What a helix-turn-helix surface asks of an antibody

What part of the target does this antibody cover? The target is a helix-turn-helix domain-containing protein from Tsukamurella, and the binder is an antibody Fv with a heavy chain (HC) and a light chain (LC). The starting design sits over E19, the loop residues G23, I24 and S25, the helix carrying N27, R30, Y31, W32 and Q34, the loop from G36 to G38, and a later helix presenting W59, A62, R63 and Q66. That surface mixes exposed rings, charged groups and loop backbone. The structures and binding effects described here are all computed; none has been measured. Numbering simply runs along each chain as shown, not by an antibody scheme.

Target sequence: MTTSSLGAPRVLLSAKQLEQRYGISVNTWRYWRQCGTGPAAVVLGKRKILYDVDVVERWIAARSEQETA

Starting design: VH: QVQLVQSGAEVKKPGSSVKVSCKASGGSISFDPVGWVRQAPGQGLEWVGSVIPFRDITNYARKFQGRVTITADKSSNIAYMELTSLRFEDTAVYYCARDGVELDLGTGRYHAPPLGVWGQGTTVTVSS VL: QSALTQPPSASGSPGQSVTISCTGTYNNDVDFDFVSWYQQHAGKVPKLMIFEVNKRPSGVPDRFSGSKSGNTASLTVSGLQAEDEADYYCSSLDSSTRVWVFGGGTKLTVL

Predicted structure:
């Protein structure tokens, strides 16, 4: 694990871990990635797609502000 | 629920342009892609393209590249599709659509059903 | 033209089951994990009936079901009713172009 210059390590999650954390199905995360609407992903080889939790949290925050009444 | 209401029918001459609007109510379009699908008389459904407003990202079907521009005005909650250099074969009903939101009660998981919400359609007729 | 092939027509009698196929060509990049099916009655807007191969949105009767095998997806309408008479379109994402494609449509007739 590599830490940034000021400390906190990056946390990378799989789509299955995003499902467990946020309650949004694995296939919905994959669909959003294919459409370009989801959070930016980190691609490791052909089969390993991961998400930086800080990127996901910012993406969620932006959606939550747009969905308020 | 989100509703999509489109602008009215248009009659255009070949070589001109048309701009169709799609206003969302009951939900924002800022995050969710707005897609455009057309249907020529007696024919099937055909993808035109989409915009993702908050990223300013567009995806156009190859057939329309260079002639279509799809935009969104996030403050007014309106998406637009403009098609230029109109031809007779562009005569069609043009639909806007966006993804839905579904909760699967069996798993407790949320899904985004593709093109789950449709506008009423806008008829564009190209005639001389 | 479409990378998804459907039969132009299908038919069945009330109470029977009808299956409509949707086949990708071998050399296209259509992702069959995200096949959707849309119903369109004459003169009406399309309605989503199935997404992610086999999931039904709220309000769609359970007599509509979907499946896939290889690069073929199928929509099955069981207990066929007169109101099922409509055009049916499959759709999926072409992963090479990142645009959606539709099949040519299948006109379902209830005899």
């Amino acid at each position: 694990m590599t830490t940034s210059s000021l400390g906190a390590p990056r946390v990378l999650l799989s789509a299955k871990q995003l499902e467990q954390r946020y309650g949004i199905s694995v296939n919905t995360w994959r669909y959003w990635r294919q459409c370009g609407t989801g959070p930016a992903a980190v691609v490791l080889g052909k089969r390993k797609i991961l998400y930086d939790v800080d990127v996901v949290e910012r993406w969620i925050a932006a959606r939550s502000e747009q969905e308020t009444a | 629920q989100v509703q999509l209401v489109q602008s009215g029918a248009e009659v255009k001459k070949p070589g001109s342009s048309v701009k169709v609007s799609c206003k969302a109510s009951g939900g924002s379009i800022s995050f969710d892609p707005v897609g455009w699908v057309r249907q020529a008389p007696g024919q099937g459904l055909e993808w035109v393209g989409s915009v993702i407003p908050f990223r300013d990202i567009t995806n156009y079907a190859r057939k329309f590249q260079g002639r279509v521009t799809i935009t969104a005005d996030k403050s007014s909650n309106i998406a637009y599709m403009e098609l230029t250099s109109l031809r007779f074969e562009d005569t069609a009903v043009y639909y806007c659509a966006r993804d839905g939101v579904e909760l699967d009660l069996g798993t407790g998981r949320y899904h985004a059903p593709p093109l789950g919400v449709w506008g009423q359609g806008t008829t564009v007729t190209v005639s001389s | 033209q479409s990378a998804l092939t459907q039969p132009p027509s299908a038919s069945g009698s009330p109470g029977q089951s009808v299956t409509i196929s949707c086949t990708g060509t071998y050399n296209n990049d259509v992702d069959f994990d995200f096949v959707s099916w849309y119903q369109q009655h004459a003169g009406k807007v399309p309605k989503l009936m199935i997404f992610e191969v086999n999931k039904r949105p709220s309000g769609v009767p359970d007599r509509f079901s979907g499946s896939k095998s290889g690069n073929t997806a199928s929509l099955t309408v069981s207990g066929l009713q007169a109101e099922d008479e409509a055009d049916y379109y499959c759709s999926s994402l072409d992963s090479s172009t990142r645009v959606w494609v539709f099949g040519g449509g299948t006109k379902l007739t209830v005899l």

How is each step judged? It is compared with the current lead, the best design so far, and its substitutions are carried forward only if the prediction improves.

What happens when HC F54Y and HC R55Y, neighbours in CDR-H2, are combined with LC D31N in CDR-L1? The three together are predicted to stabilize the complex, and they become the current lead. HC R55 used its side chain to hydrogen-bond the backbone of the target's G38. HC Y55 keeps such a bond and also packs against T37 and G38, perhaps because its aromatic ring offers more surface to this loop. The other two sites give something up: HC Y54 loses a marginal touch on W59, and LC N31 only grazes Q34, which LC D31 had hydrogen-bonded. The gain belongs to the set, not to any one member.

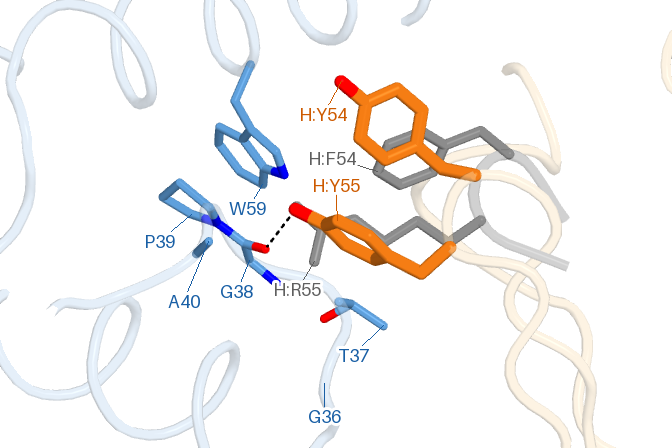
HC R55Y and HC F54Y near target residues G36 to A40 and W59, with the old side chains gray, the new ones orange and the target's residues blue. In every panel, a dashed line is a polar contact in that particular model; the text counts only contacts that most of the models share.

Can HC P114I, in CDR-H3, be paired with LC R98Y, in CDR-L3? The predicted effect is strongly negative, and the current lead stays. Before the change, HC P114 packs on the target's Y31, while the side chain of LC R98 hydrogen-bonds the backbone of Q34 and rests on C35. The model finds no dependable placement for the variant, so its new contacts cannot be read. Tyrosine lacks arginine's positive charge, which may matter, but the pair leaves the cause open.

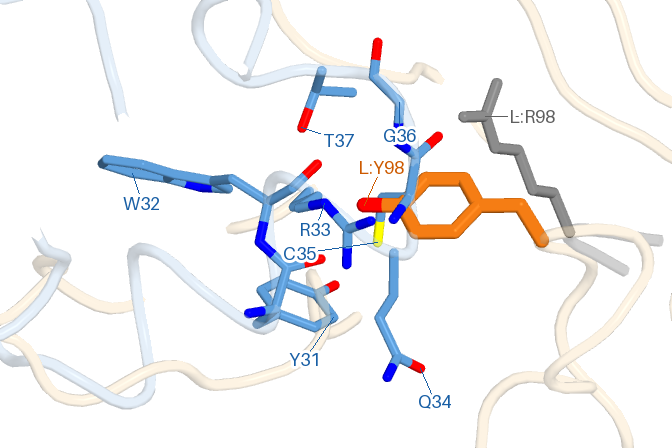
LC R98Y, laid onto the earlier design's pose, near target residues Y31 to T37.

What if LC R98Y is instead joined by LC L93Y, also in CDR-L3? The modelled interaction gets weaker, so neither substitution is kept. LC Y93 still packs on the target's Q34 and C35, as the leucine did. LC Y98, however, holds no lasting contact, and arginine's bond to the Q34 backbone is gone. Contacts also fade on the heavy chain, at G36, T37 and Y31, although LC F34 gains packing on Q34. The lost arginine contacts are a plausible reason, since position 93 keeps its own.

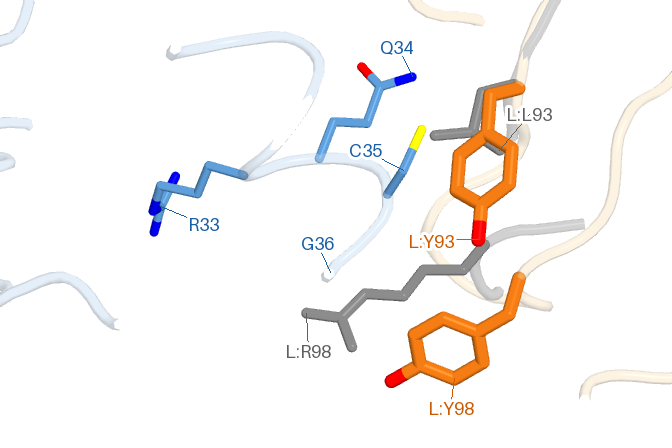
LC L93Y and LC R98Y beside target residues R33, Q34, C35 and G36.

How does the interface take HC I52V in CDR-H2 together with HC G108E and HC A112G in CDR-H3? This step is predicted to destabilize the complex by a wide margin, and the current lead is unchanged. HC I52 had packed on the target's G36 and T37, and HC A112 on Y31 and W32, while HC G108 merely brushed G23. No trustworthy pose emerges for the variant. Two side chains shrink and one gains a negative charge, but the contacts cannot say which change does the harm.

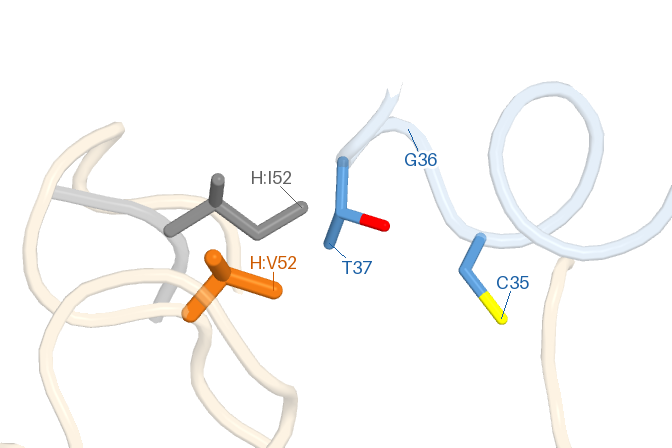
HC I52V near target residues C35, G36 and T37.

Would CDR-H1 tolerate HC G26Y, HC S28I and HC D32E at once? Predicted binding weakens, and the current lead remains. HC D32 forms a salt bridge with the target's R63, though it also lies near the like-charged E67. HC E32 has the same charge on a longer side chain, yet shows no stable contact, which suggests that charge alone is not enough here. HC Y26 touches nothing lasting, just as the glycine did, and HC I28 trades a faint touch on Q66 for one on E67. Elsewhere, HC Y55 loses its bond to the G38 backbone.

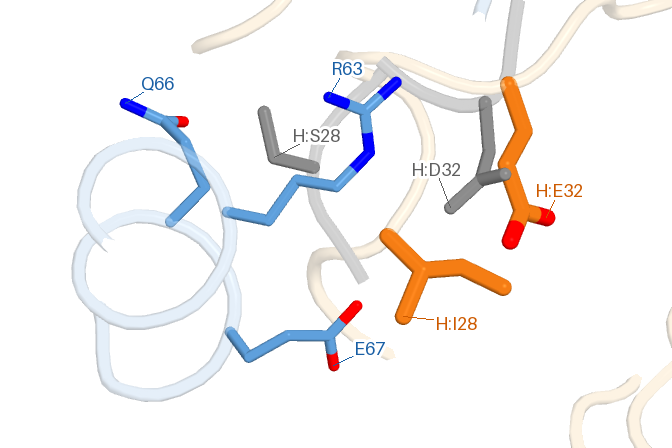
HC D32E and HC S28I beside target residues R63, Q66 and E67.

What do three larger side chains bring: HC S28R and HC F31W in CDR-H1, with HC Y110R in CDR-H3? The predicted effect is negative, so the current lead holds. Locally, little looks wrong. HC R28 now packs on the target's Q66, HC W31 keeps W59, A62 and R63 and adds a side-chain hydrogen bond to the backbone of A62, and HC R110 retains its backbone pairing with G23 and S25 and its packing on I24. The losses lie elsewhere, as HC Y55 lets go of T37 and G38 and HC R109 of S25. Larger side chains may have disturbed these neighbours, though the contacts do not prove it.

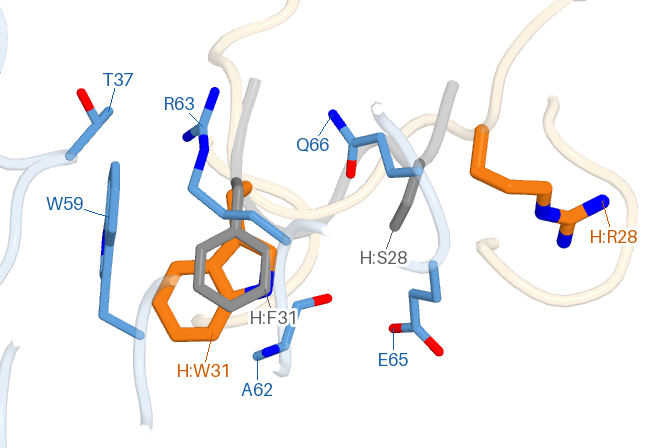
HC F31W and HC S28R near target residues T37, W59, A62, R63, E65 and Q66.

Is HC F31I, in CDR-H1, workable alongside LC L93G, in CDR-L3? The modelled interaction gets much weaker, and both substitutions are dropped. HC I31 still packs on the target's W59, A62, R63 and Q66, and its backbone adds a hydrogen bond to Q66. LC L93 had packed on Q34 and C35, whereas LC G93 offers only a backbone hydrogen bond to Q34. The whole pose shifts, and HC A112 leaves Y31. Glycine has no side chain to pack with, so position 93 is the likelier source of trouble, though the pair does not isolate it.

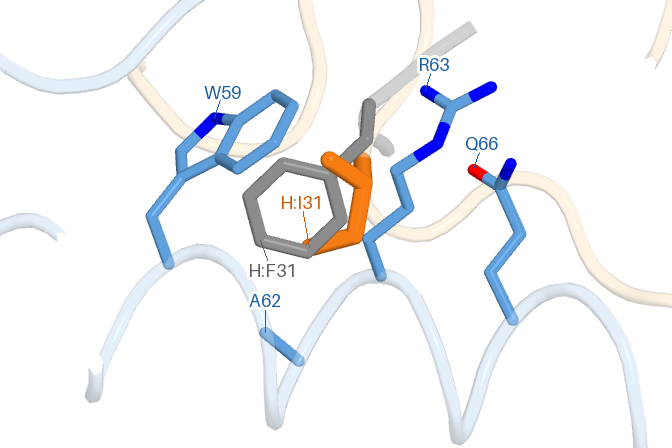
HC F31I beside target residues W59, A62, R63 and Q66.

How about HC V101H in CDR-H3, LC F34H in CDR-L1 and LC L93T in CDR-L3? A large destabilization is predicted, leaving the current lead in place. HC V101 had no lasting contact to lose. LC F34, by contrast, packs on the target's N27, R30 and Y31, and LC L93 on Q34 and C35. The variant has no reliable pose, so nothing can be said of its new contacts. Both light-chain changes replace greasy side chains with more polar ones, a reasonable suspect but not an isolated one.

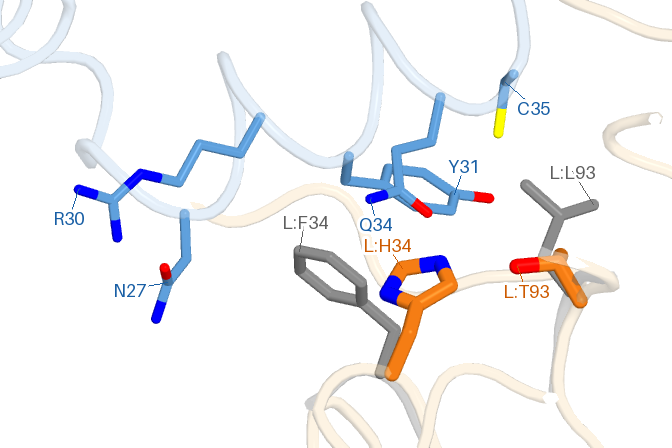
LC F34H and LC L93T, laid onto the earlier design's pose, near target residues N27, R30, Y31, Q34 and C35.

Can HC S28Y in CDR-H1 be combined with HC D99T in CDR-H3? The complex is predicted to be far less stable, and the current lead survives. HC Y28 does find packing, on the target's E67, where the serine had only brushed Q66. HC D99 had both hydrogen-bonded and packed on Y31, and HC T99 scarcely meets it. New contacts at T28, T37 and Q66 arise elsewhere, while others at I24, T37 and G38 vanish. Threonine's missing negative charge may help explain the loss at Y31, but two changes were made.

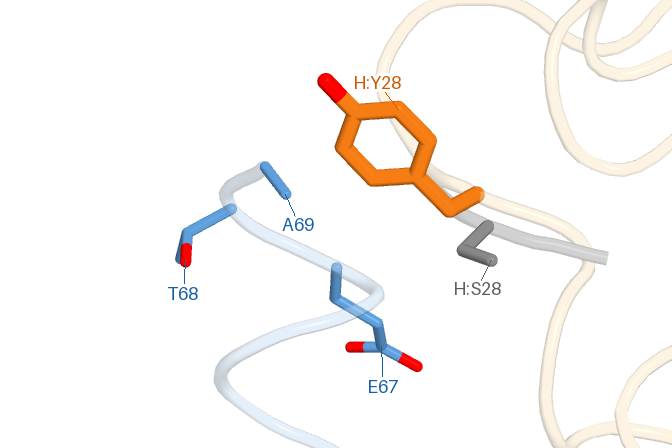
HC S28Y near target residues E67, T68 and A69, with the old binder laid onto the new pose.

What follows from HC D99K, HC V101T and HC R109H, all in CDR-H3? The predicted effect is severely negative, and none is carried forward. HC D99 bonds to the target's Y31, HC R109 packs on E19, G23 and S25, and HC V101 makes no lasting contact. With no dependable pose, the replacements' contacts are unknown. Lysine reverses the charge at position 99, which could be costly, but the other changes cannot be excluded.

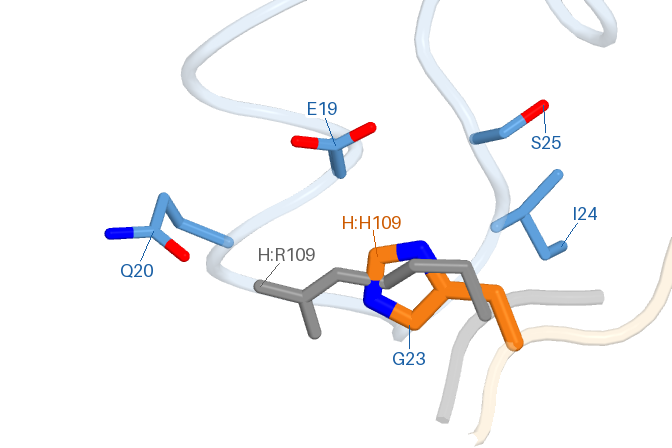
HC R109H, laid onto the earlier design's pose, near target residues E19, Q20, G23, I24 and S25.

Does HC F31L in CDR-H1 suit the surface when HC G100D is added in CDR-H3? Together they are predicted to stabilize the complex, and this design becomes the current lead. HC L31 packs only on the target's A62 and Q66, giving up W59 and R63. HC Y54 now packs on W59, and LC F34 gains Q34. Contacts with G36, S25 and Y31 are lost elsewhere, and HC D100 touches nothing lasting. A smaller leucine may leave room for HC Y54 at W59, but the contacts do not fully explain the gain.

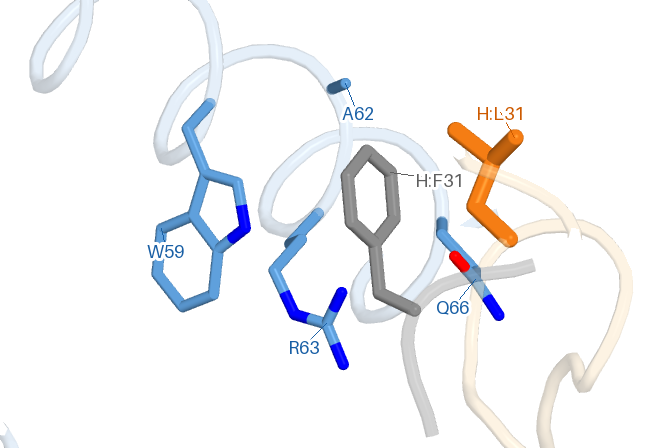
HC F31L beside target residues W59, A62, R63 and Q66.

What if HC L31F restores the phenylalanine, with LC V99L and LC W100R in CDR-L3? Binding is predicted to weaken, so the leucine stays in the current lead. HC F31 recovers packing on the target's W59, A62, R63 and Q66, and its backbone bonds to T37, but HC Y54 loses W59. LC R100 replaces tryptophan's packing on Y31 with a hydrogen bond. LC L99, like the valine, has no lasting contact. Losing an aromatic side chain beside Y31 may contribute, although position 31 changed too.

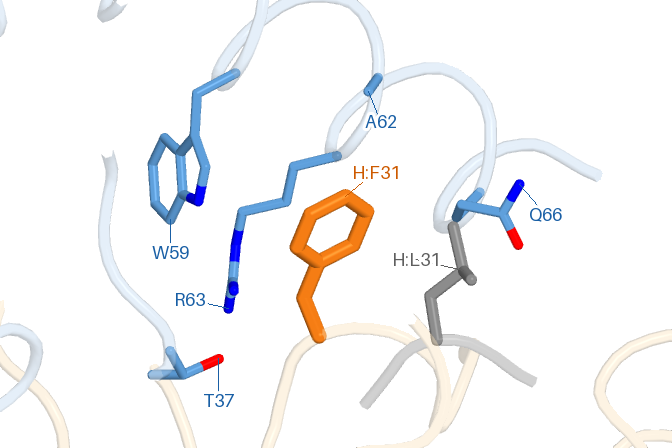
HC L31F near target residues T37, W59, A62, R63 and Q66, with the old binder laid onto the new pose.

Could HC D32Y in CDR-H1 work with LC W100R in CDR-L3? The modelled interaction gets far weaker, and the current lead is kept. HC Y32 still meets the target's R63, through a hydrogen bond and packing, but the salt bridge made by HC D32 is gone. LC R100 again bonds to Y31 instead of packing on it. HC Y54 also leaves W59, and LC E52 loses its bond to N27. Neutral tyrosine cannot replace aspartate's charge pairing, a likely part of the cost.

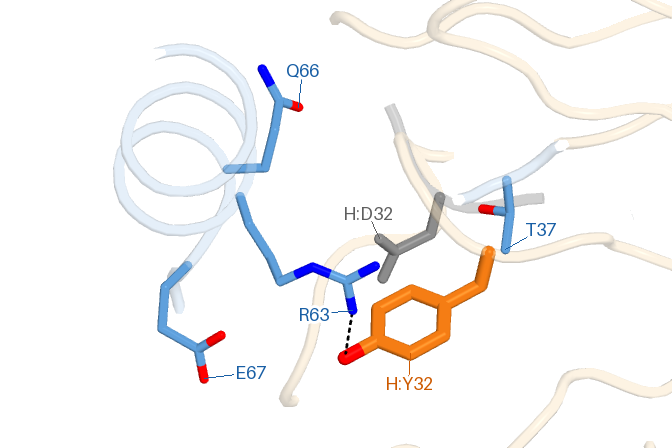
HC D32Y beside target residues T37, R63, Q66 and E67.

What does HC Y55R, which brings back the starting arginine in CDR-H2, do beside HC D99N and HC P114R in CDR-H3? The trio is predicted to destabilize the complex greatly, and the current lead stands. HC Y55 packs on the target's T37 and bonds through its side chain to the backbone of G38 and A40, while HC D99 and HC P114 both meet Y31. No usable pose shows what replaces these contacts. Asparagine removes a negative charge and the arginines add positive ones, so altered charge is a possible cause, not an established one.

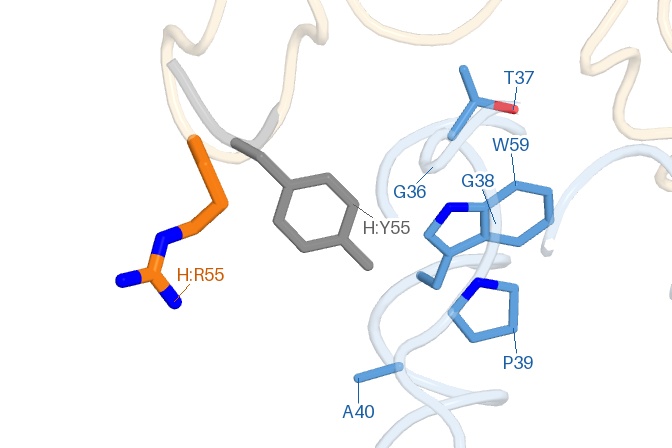
HC Y55R, laid onto the earlier design's pose, near target residues G36 to A40 and W59.

How do HC L31F and HC P33K in CDR-H1 combine with HC Y55F in CDR-H2? The predicted effect is negative, and the current lead is retained. HC F31 regains its wider packing and a backbone bond to the target's T37, while HC Y54 again loses W59. HC K33 gives up proline's packing on T37 for slight touches on Y31 and C35. HC F55 still packs on T37 but no longer bonds to G38 or A40. Phenylalanine lacks tyrosine's hydroxyl, which plausibly accounts for those lost bonds, if not for the whole result.

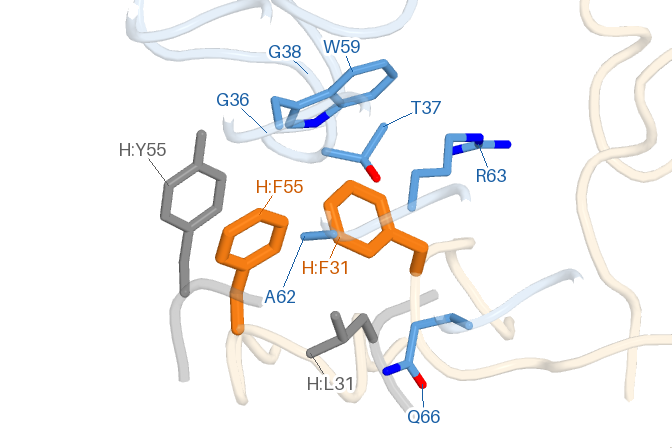
HC L31F and HC Y55F near target residues G36, T37, G38, W59, A62, R63 and Q66.

Which design comes out best? It is the one carrying HC F31L, HC F54Y, HC R55Y, HC G100D and LC D31N. It is predicted to bind better than the starting design, with moderate confidence in its modelled interface.

Final design: VH: QVQLVQSGAEVKKPGSSVKVSCKASGGSISLDPVGWVRQAPGQGLEWVGSVIPYYDITNYARKFQGRVTITADKSSNIAYMELTSLRFEDTAVYYCARDDVELDLGTGRYHAPPLGVWGQGTTVTVSS VL: QSALTQPPSASGSPGQSVTISCTGTYNNDVNFDFVSWYQQHAGKVPKLMIFEVNKRPSGVPDRFSGSKSGNTASLTVSGLQAEDEADYYCSSLDSSTRVWVFGGGTKLTVL

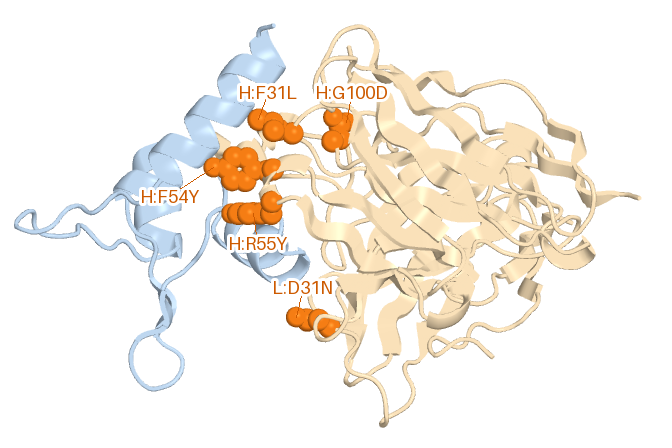
The whole final complex, with the target pale blue, the binder pale orange and the side chains that differ from the start shown as orange spheres.

What, then, does this target want from a binder? Around T37 to A40, the predictions favor tyrosine at HC 55, which both packs and bonds to the loop backbone; arginine and phenylalanine there both appear in weaker designs. Beside W59, A62 and Q66, they favor leucine at HC 31 with tyrosine at HC 54. Phenylalanine at HC 31 makes more contacts yet ranks lower in company with other changes, so counting contacts is a poor guide. Facing R63, aspartate at HC 32 looks preferable to glutamate or tyrosine.

Around Y31, the predictions favor keeping aspartate at HC 99, proline at HC 114 and tryptophan at LC 100. Near Q34 and C35, they favor leucine at LC 93 and arginine at LC 98, with the greasy ring of LC F34 alongside. At the edge near E19 to S25, keeping HC R109 and HC Y110 is the safer choice. What is best avoided is trimming or recharging these contact positions, or enlarging HC S28 in the hope that extra contact will help. Most of these substitutions were tested in groups, so each preference is a lead to test singly, not a settled rule.